# Minibinder variants against ribosomal RNA small subunit methyltransferase E

The target was ribosomal RNA small subunit methyltransferase E, a bacterial enzyme that methylates 16S ribosomal RNA. The site was a mostly helical surface of charged and nonpolar side chains, and the binder was a 75-residue miniprotein.

Target sequence: MHLFYTPEIEPHFANFILTEEESKHAIRVLRLANRDQVHLIDGRGGFYRAEIIDAHPKRTTLQIIEIQEAFQKPSYHLHMAVAPTKNIERFEWFLEKATEVGVQEITPVISEHSERKEVKPDRLNKVIVAAMKQSYKAYMPKLNPAITLTNFLKQQEQISAQKAIAHCVDSEKQYLGQVFTPQQDYVILIGPEGDFSTEEISKTISSGFVPISLGEARLRTETAALTSCVEVVLLNR

Starting binder sequence: GGDLYYDSIPEMFDDIDRLLNDFAAFLKKYGPEEKEGYNYYYSRIDDIYEYAWIIASEEDLERFFDILYEFFAQQ

The two are predicted to dock like this:
Amino acid sequence: MHLFYTPEIEPHFANFILTEEESKHAIRVLRLANRDQVHLIDGRGGFYRAEIIDAHPKRTTLQIIEIQEAFQKPSYHLHMAVAPTKNIERFEWFLEKATEVGVQEITPVISEHSERKEVKPDRLNKVIVAAMKQSYKAYMPKLNPAITLTNFLKQQEQISAQKAIAHCVDSEKQYLGQVFTPQQDYVILIGPEGDFSTEEISKTISSGFVPISLGEARLRTETAALTSCVEVVLLNR
Amino acid sequence: GGDLYYDSIPEMFDDIDRLLNDFAAFLKKYGPEEKEGYNYYYSRIDDIYEYAWIIASEEDLERFFDILYEFFAQQ
Repeated sequence: MHLFYTPEIEPHFANFILTEEESKHAIRVLRLANRDQVHLIDGRGGFYRAEIIDAHPKRTTLQIIEIQEAFQKPSYHLHMAVAPTKNIERFEWFLEKATEVGVQEITPVISEHSERKEVKPDRLNKVIVAAMKQSYKAYMPKLNPAITLTNFLKQQEQISAQKAIAHCVDSEKQYLGQVFTPQQDYVILIGPEGDFSTEEISKTISSGFVPISLGEARLRTETAALTSCVEVVLLNR
Repeated sequence: GGDLYYDSIPEMFDDIDRLLNDFAAFLKKYGPEEKEGYNYYYSRIDDIYEYAWIIASEEDLERFFDILYEFFAQQ
């Protein structure tokens, strides 16, 4: 059964008309017909089952059969603050896999050693939506605008969360499971390929972030970011 | 899944053309009642669509839809 992302659907709708683009996808690509059933996700926890009642290639009309609200709502909030990779495809890989594994909020953070200083949020959100559809996620991870580390840390002053920074510079560090406790709000900061500067690390620790180790191996940025997501998921089992 | 990558949009169009030629040959030899093979080709077409939806311009995505429309009209 195929799944569509339909953010404008509401629980009380009896019928819903797909956008022209989604209608073309349903009819031209998937070759769906009248009476075929589909799932819809709204990105807010709504998971719908629907039947095609008019397989129109520009205005496919659905009848809503069933809704589940708060579908697979997580018991924690993971905010990944990650430096965009030089090759954006590696950052997109992270967005895809983090969505599959379980993430709630993502902020691209620009640091001193970041080679990439801009991202294309429309494209990145499409990567997230594609991953949600593949993995049946009813909650869309929030992608925040790109921000400098300094301004990000200012924003975090008002946030009550368990906060960690993963970096490669020699220092005494703990593992994530030694610092975090289950069912909390978490913020994890992951640096660029060139890592954070010593000054950036010091500032971040002074802001309430605890340094953590993700193991002995040196990890690429996208790998470290995904490993962090997996460790939080394991902590919350 | 969904990790399909092309170096260029022309490469994507070359891939969909090859895939549809193979699909036409499959349909001629086995027919649509061979469900495993039929579903394989739909899955591959949808993989290329997902790439186009994320990466391609609106104009190129419309061309992709036109190619599929013409293919299925001939089948």

All structures and outcomes here were predicted by computer, and none was measured. Each variant carried one or more swaps in the binder and was compared with its parent, the best design up to that point.

## 1. Tyr49→Gln

Tyr49→Gln made predicted binding much weaker. In the parent, this tyrosine in binder helix 2 lay against target His25 and Val29. With glutamine, the binder could not be placed reliably, suggesting that a flexible, polar amide was a poor substitute for the broad ring.

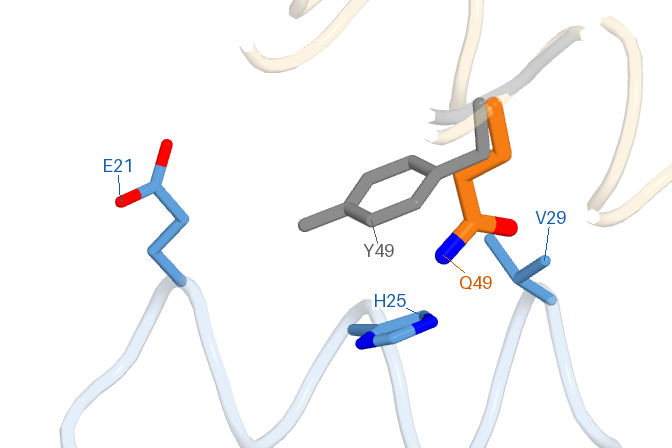
Tyr49→Gln laid onto the parent's pose, with the old side chain in gray, the new one in orange, and target Glu21, His25 and Val29 in blue. Throughout, dashed lines are the polar contacts of just the one model drawn; the description keeps to bonds found in a majority of the models.

## 2. Trp53→Gln

Predicted binding was far weaker with Trp53→Gln. The helix 2 tryptophan had hydrogen-bonded to target Glu21, made a backbone hydrogen bond with Lys126, and rested against Lys126 and Val129. The variant had no dependable binding mode. Glutamine can also donate hydrogen bonds, so the indole's size and shape probably mattered.

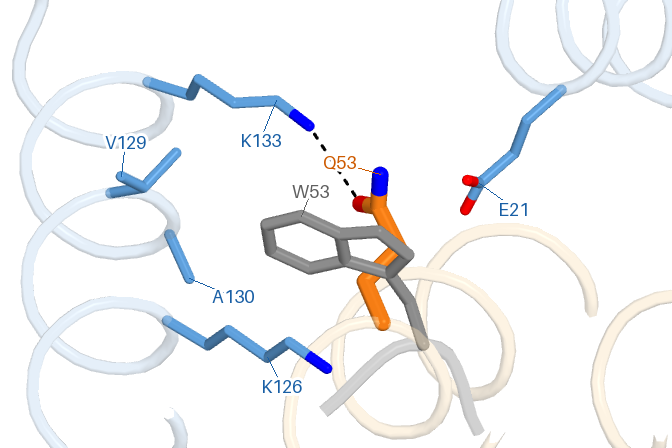
Trp53→Gln beside target Glu21, Lys126, Val129, Ala130 and Lys133.

## 3. Tyr5→Lys

Tyr5→Lys, in a binder loop, led to much weaker predicted binding. Tyrosine had both leaned on target Glu89 and hydrogen-bonded to it. Although lysine could in principle pair with that glutamate, the modelled complex became uncertain. An opposite charge apparently could not replace the ring and its hydroxyl.

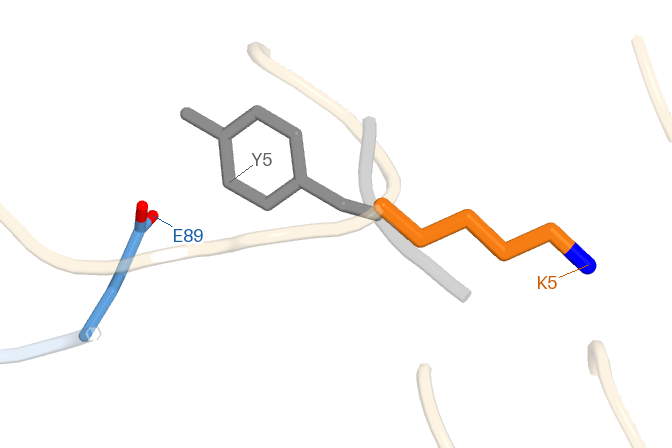
Tyr5→Lys laid onto the parent's pose, with target Glu89.

## 4. Phe65→Gln

With Phe65→Gln, predicted binding became far weaker. This phenylalanine in binder helix 3 had sat against target Lys24 and Val29, whose hydrocarbon portions suit a nonpolar ring. Glutamine left the binder's position unresolved, plausibly because it covered that surface poorly.

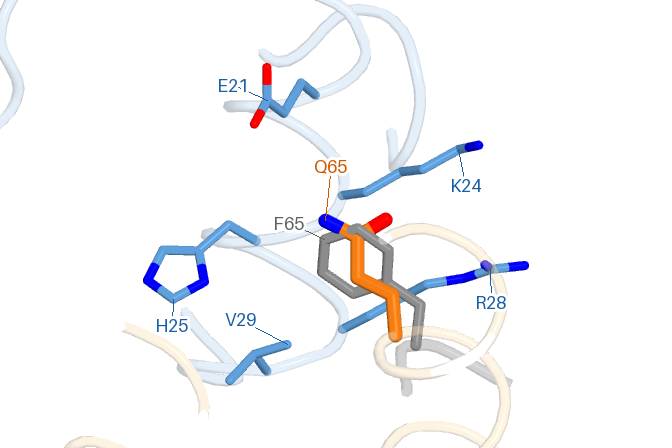
Phe65→Gln near target Glu21, Lys24, His25, Arg28 and Val29.

## 5. Ile54→Leu

Ile54→Leu left predicted binding much weaker. From helix 2, isoleucine had nestled against target Lys126 and Val127, whereas the leucine variant gave no trustworthy complex. These side chains share size and nonpolar character but branch at different carbons. Shape may therefore have mattered, though the contacts alone did not explain so large an effect.

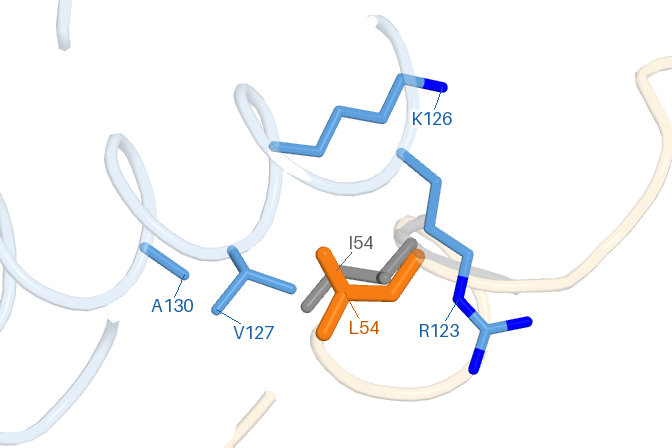
Ile54→Leu laid onto the parent's pose, with target Arg123, Lys126, Val127 and Ala130.

## 6. Phe65→Ser

Much weaker predicted binding followed Phe65→Ser. Serine is too short to span the surface of target Lys24 and Val29 as the ring had, and no reliable placement emerged. Together with the glutamine variant, this pointed to a need for nonpolar bulk here.

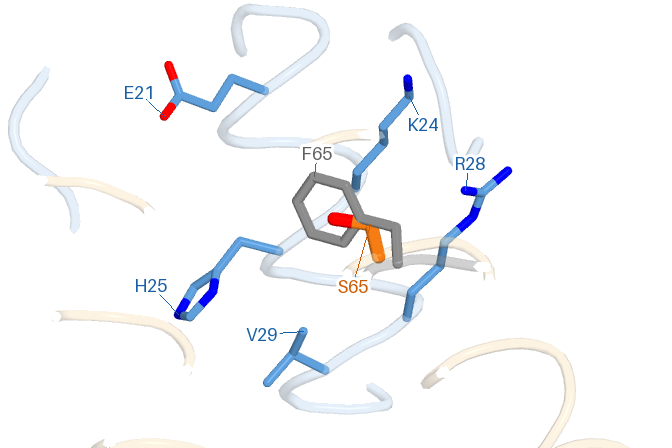
Phe65→Ser with target Glu21, Lys24, His25, Arg28 and Val29.

## 7. Tyr49→Asn + Glu50→Trp + Trp53→Gln

For Tyr49→Asn + Glu50→Trp + Trp53→Gln, predicted binding was far weaker. These helix 2 swaps removed the rings that had met target His25, Val29, Lys126 and Val129, and added bulk where binder Glu50 had touched target Ala130. The new contacts could not be established. Trp53→Gln had been very costly alone, so the result said little about the other swaps.

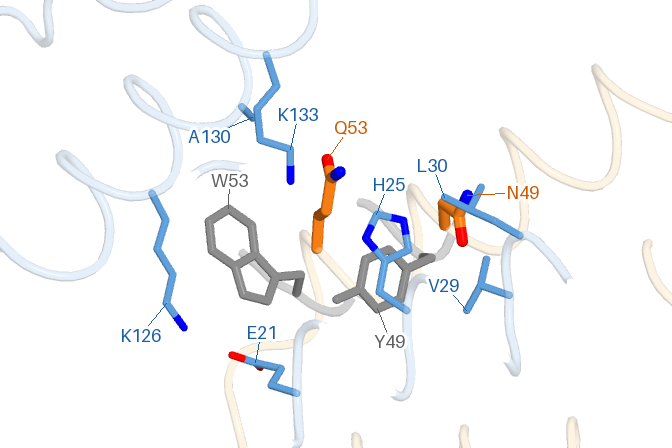
Trp53→Gln and Tyr49→Asn laid onto the parent's pose, with target residues including Glu21, His25, Val29 and Lys126.

## 8. Trp53→Asp

Trp53→Asp gave much weaker predicted binding, with no well-defined complex. Aspartate lacks the indole surface that had covered target Lys126 and Val129, and its charge could repel target Glu21. Since neutral glutamine had also fared badly, loss of the large ring was the simplest shared explanation.

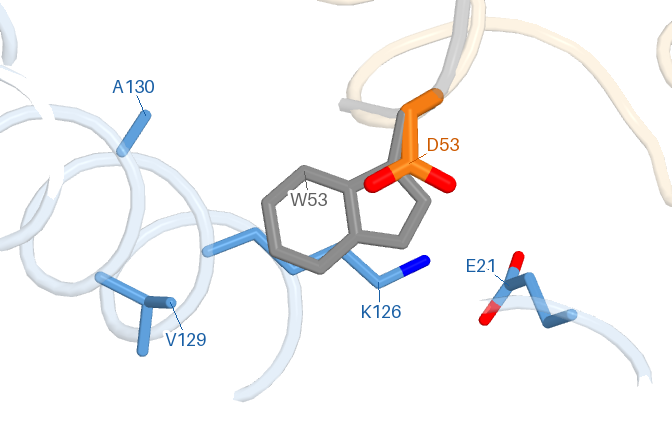
Trp53→Asp laid onto the parent's pose, with target Glu21, Lys126, Val129 and Ala130.

## 9. Asp46→Glu + Tyr49→His + Ile55→Gln

Together, Asp46→Glu + Tyr49→His + Ile55→Gln made predicted binding far weaker, and the starting design remained the parent. Along binder helix 2, Asp46 had hydrogen-bonded to target His25 and touched Leu30. Binder Tyr49 had covered target His25 and Val29, while binder Ile55 had met target Arg123. The variant's placement was too uncertain to read, and no single swap could be blamed.

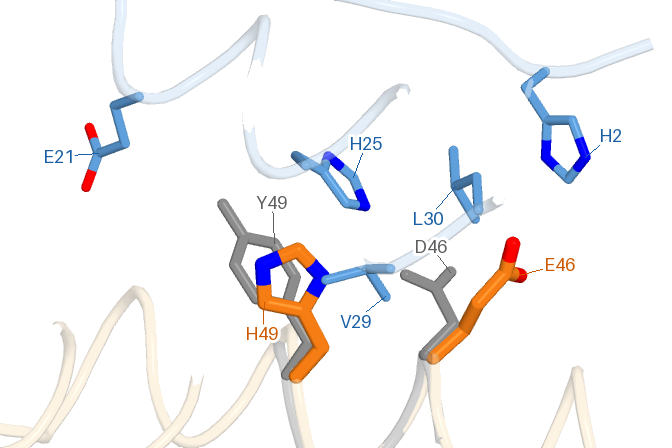
Asp46→Glu and Tyr49→His laid onto the parent's pose, with target His2, Glu21, His25, Val29 and Leu30.

## 10. Tyr69→Asp

Predicted binding was much stronger with Tyr69→Asp, and this variant became the parent. The helix 3 tyrosine had only grazed target Arg28, whereas aspartate formed salt bridges with Arg28 and Arg31. Target Arg28 also gained salt bridges to binder Glu62 and Asp66, and contact with binder Phe65. The added negative charge probably helped hold that arginine where much of the helix could engage it.

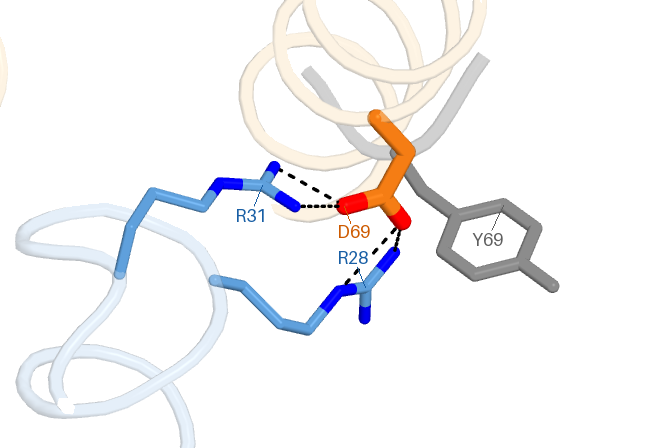
Tyr69→Asp beside target Arg28 and Arg31.

## 11. Glu50→Tyr

Glu50→Tyr produced stronger predicted binding and was carried forward. In the parent, glutamate had touched target Ala130 and hydrogen-bonded to Gln134. Tyrosine gave up that bond but lay against target His25, Ala130 and Lys133. An uncharged, more hydrophobic side chain seemed to suit the surface around the small alanine.

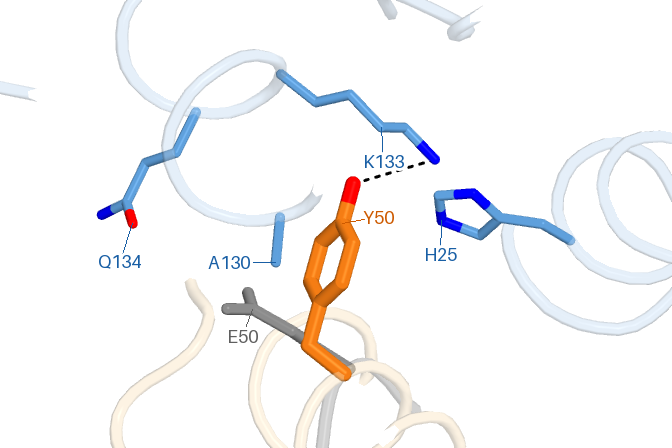
Glu50→Tyr among target His25, Ala130, Lys133 and Gln134.

## 12. Leu4→Lys + Ile45→Phe + Tyr49→Thr

Leu4→Lys + Ile45→Phe + Tyr49→Thr resulted in much weaker predicted binding. Before and after, binder loop position 4 had no lasting target contact, and helix 2 position 45 only brushed target Val29. Binder Thr49 still touched target His25 but no longer reached Val29. Binder Asp46 also lost its packing with target Leu30, as did binder Ile55 with target Arg123. Losing the ring at position 49 was a plausible cause, given variant 1, but was not isolated here.

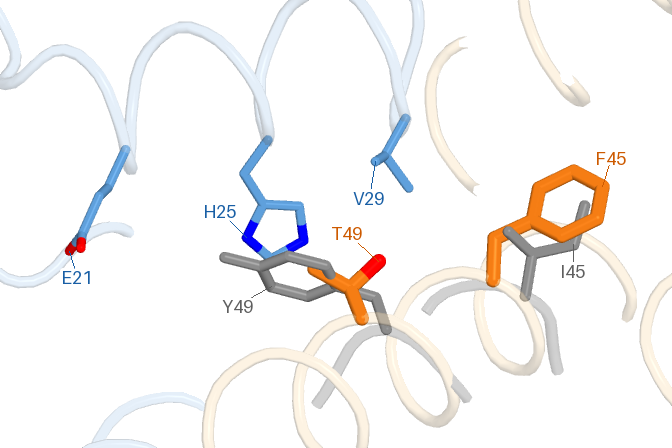
Tyr49→Thr and Ile45→Phe with target Glu21, His25 and Val29.

## 13. Asp46→Arg

With Asp46→Arg, predicted binding was weaker. Aspartate's hydrogen bond to target His25 and its contact with Leu30 disappeared, and arginine found no consistent partner. Binder Tyr42 traded packing against target Arg31 for contact with His2 and a hydrogen bond to the Leu30 backbone, while binder Tyr50 lost touch with target His25. A long, positive side chain apparently could not stand in for a short hydrogen-bond acceptor.

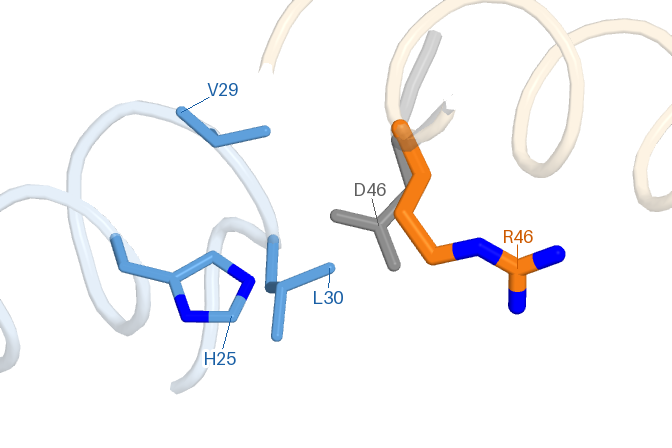
Asp46→Arg near target His25, Val29 and Leu30.

## 14. Asp3→Leu + Tyr42→Met + Ile55→Asn

Asp3→Leu + Tyr42→Met + Ile55→Asn made predicted binding stronger, and all three swaps passed into the parent. Binder loop residue Asp3 had sat close to the similarly charged target Glu96. Leucine removed that likely repulsion, settled against target Glu96 and Ala130, and made a backbone hydrogen bond with Glu96.

In binder helix 2, Met42 kept tyrosine's contact with target Leu30 but not with Arg31. Binder Asn55 hydrogen-bonded to target Arg123, where isoleucine had simply rested. Binder Tyr5 also regained the hydrogen bond and packing with target Glu89 seen in the starting design. The contribution of each swap could not be separated.

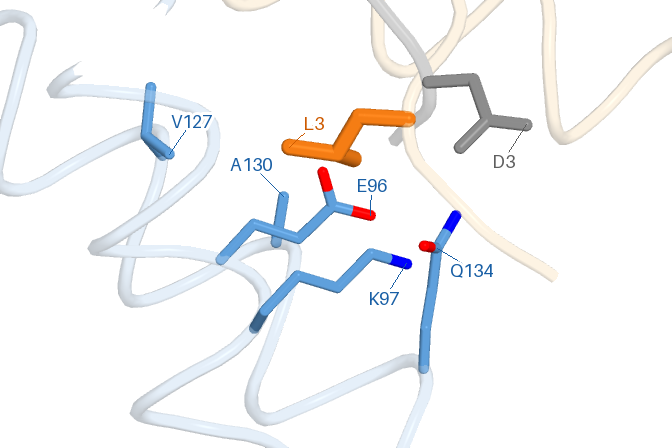
Asp3→Leu with target Glu96, Lys97, Val127, Ala130 and Gln134.

## 15. Phe65→Tyr

Phe65→Tyr left predicted binding essentially unchanged, so the parent kept phenylalanine. Either ring lay against target Lys24, Arg28 and Val29. Set beside the glutamine and serine variants, this suggested that the aromatic surface did the work and that an added hydroxyl was tolerated.

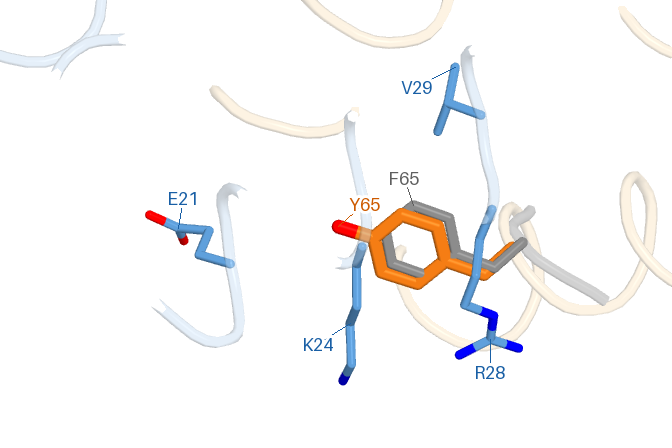
Phe65→Tyr beside target Glu21, Lys24, Arg28 and Val29.

## 16. Tyr50→Met

Predicted binding held about level with Tyr50→Met, which was not carried forward. In this parent, tyrosine touched target His25, Ala130, Lys133 and Gln134, while methionine retained only Ala130. The earlier gain over glutamate may thus have come more from placing an uncharged, hydrophobic group on that alanine than from the ring's wider reach.

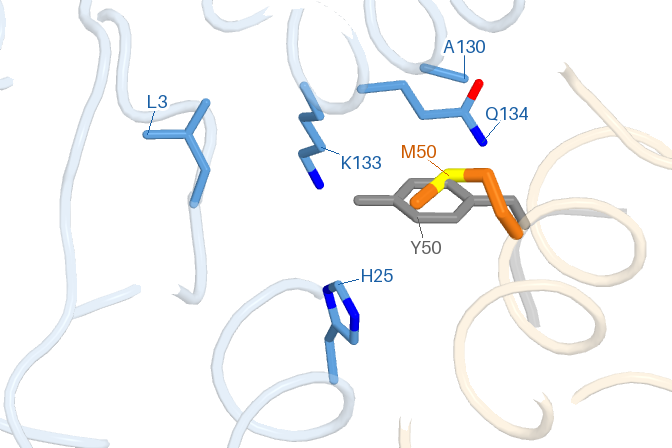
Tyr50→Met among target Leu3, His25, Ala130, Lys133 and Gln134.

## 17. Asp46→Tyr

Asp46→Tyr brought weaker predicted binding, and the parent was kept. Tyrosine rested on target His25 and Leu30 but lacked aspartate's hydrogen bond to the histidine. The backbone hydrogen bond between binder Leu68 and target Arg31 was also lost. As with arginine, extra bulk seemed a poor trade for the bond to target His25.

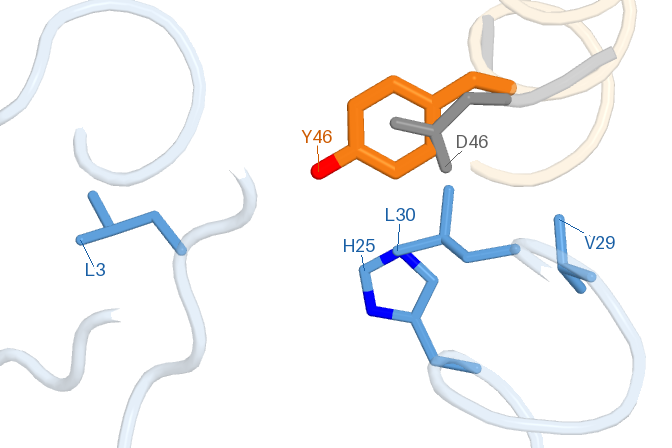
Asp46→Tyr with target Leu3, His25, Val29 and Leu30.

## The final design and what the predictions favored

Variant 14 was the best overall, with much stronger predicted binding than the starting design. It carried Asp3→Leu + Tyr42→Met + Glu50→Tyr + Ile55→Asn + Tyr69→Asp.

Final binder sequence: GGLLYYDSIPEMFDDIDRLLNDFAAFLKKYGPEEKEGYNYYMSRIDDIYYYAWINASEEDLERFFDILDEFFAQQ

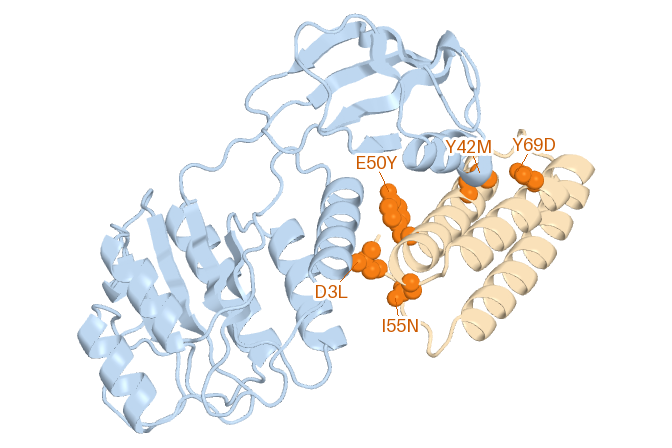
The whole final complex, with the target in pale blue, the binder in pale orange, and side chains that differ from the start as orange spheres.

The predictions favored an aromatic center on the binder: Tyr49 against target His25 and Val29, Trp53 against target Glu21, Lys126 and Val129, and phenylalanine or tyrosine at position 65 against target Lys24, Arg28 and Val29. Beside these rings, they favored isoleucine at binder position 54 and tyrosine or methionine at position 50, over target Ala130.

Around that center, they favored matched charges and hydrogen bonds. Binder Glu62, Asp66 and Asp69 formed an acidic face opposite target Lys24, Arg28 and Arg31, with Asp69 giving the largest predicted gain. Binder Asp46 paired with target His25, and binder Tyr5 with target Glu89. Binder Leu3, Met42 and Asn55 were supported only as a set.

The predictions argued against smaller polar side chains at binder positions 49, 53 and 65, lysine at 5, leucine at 54, and bulky replacements at 46. More tentatively, they disfavored a negative charge at binder position 3, next to target Glu96.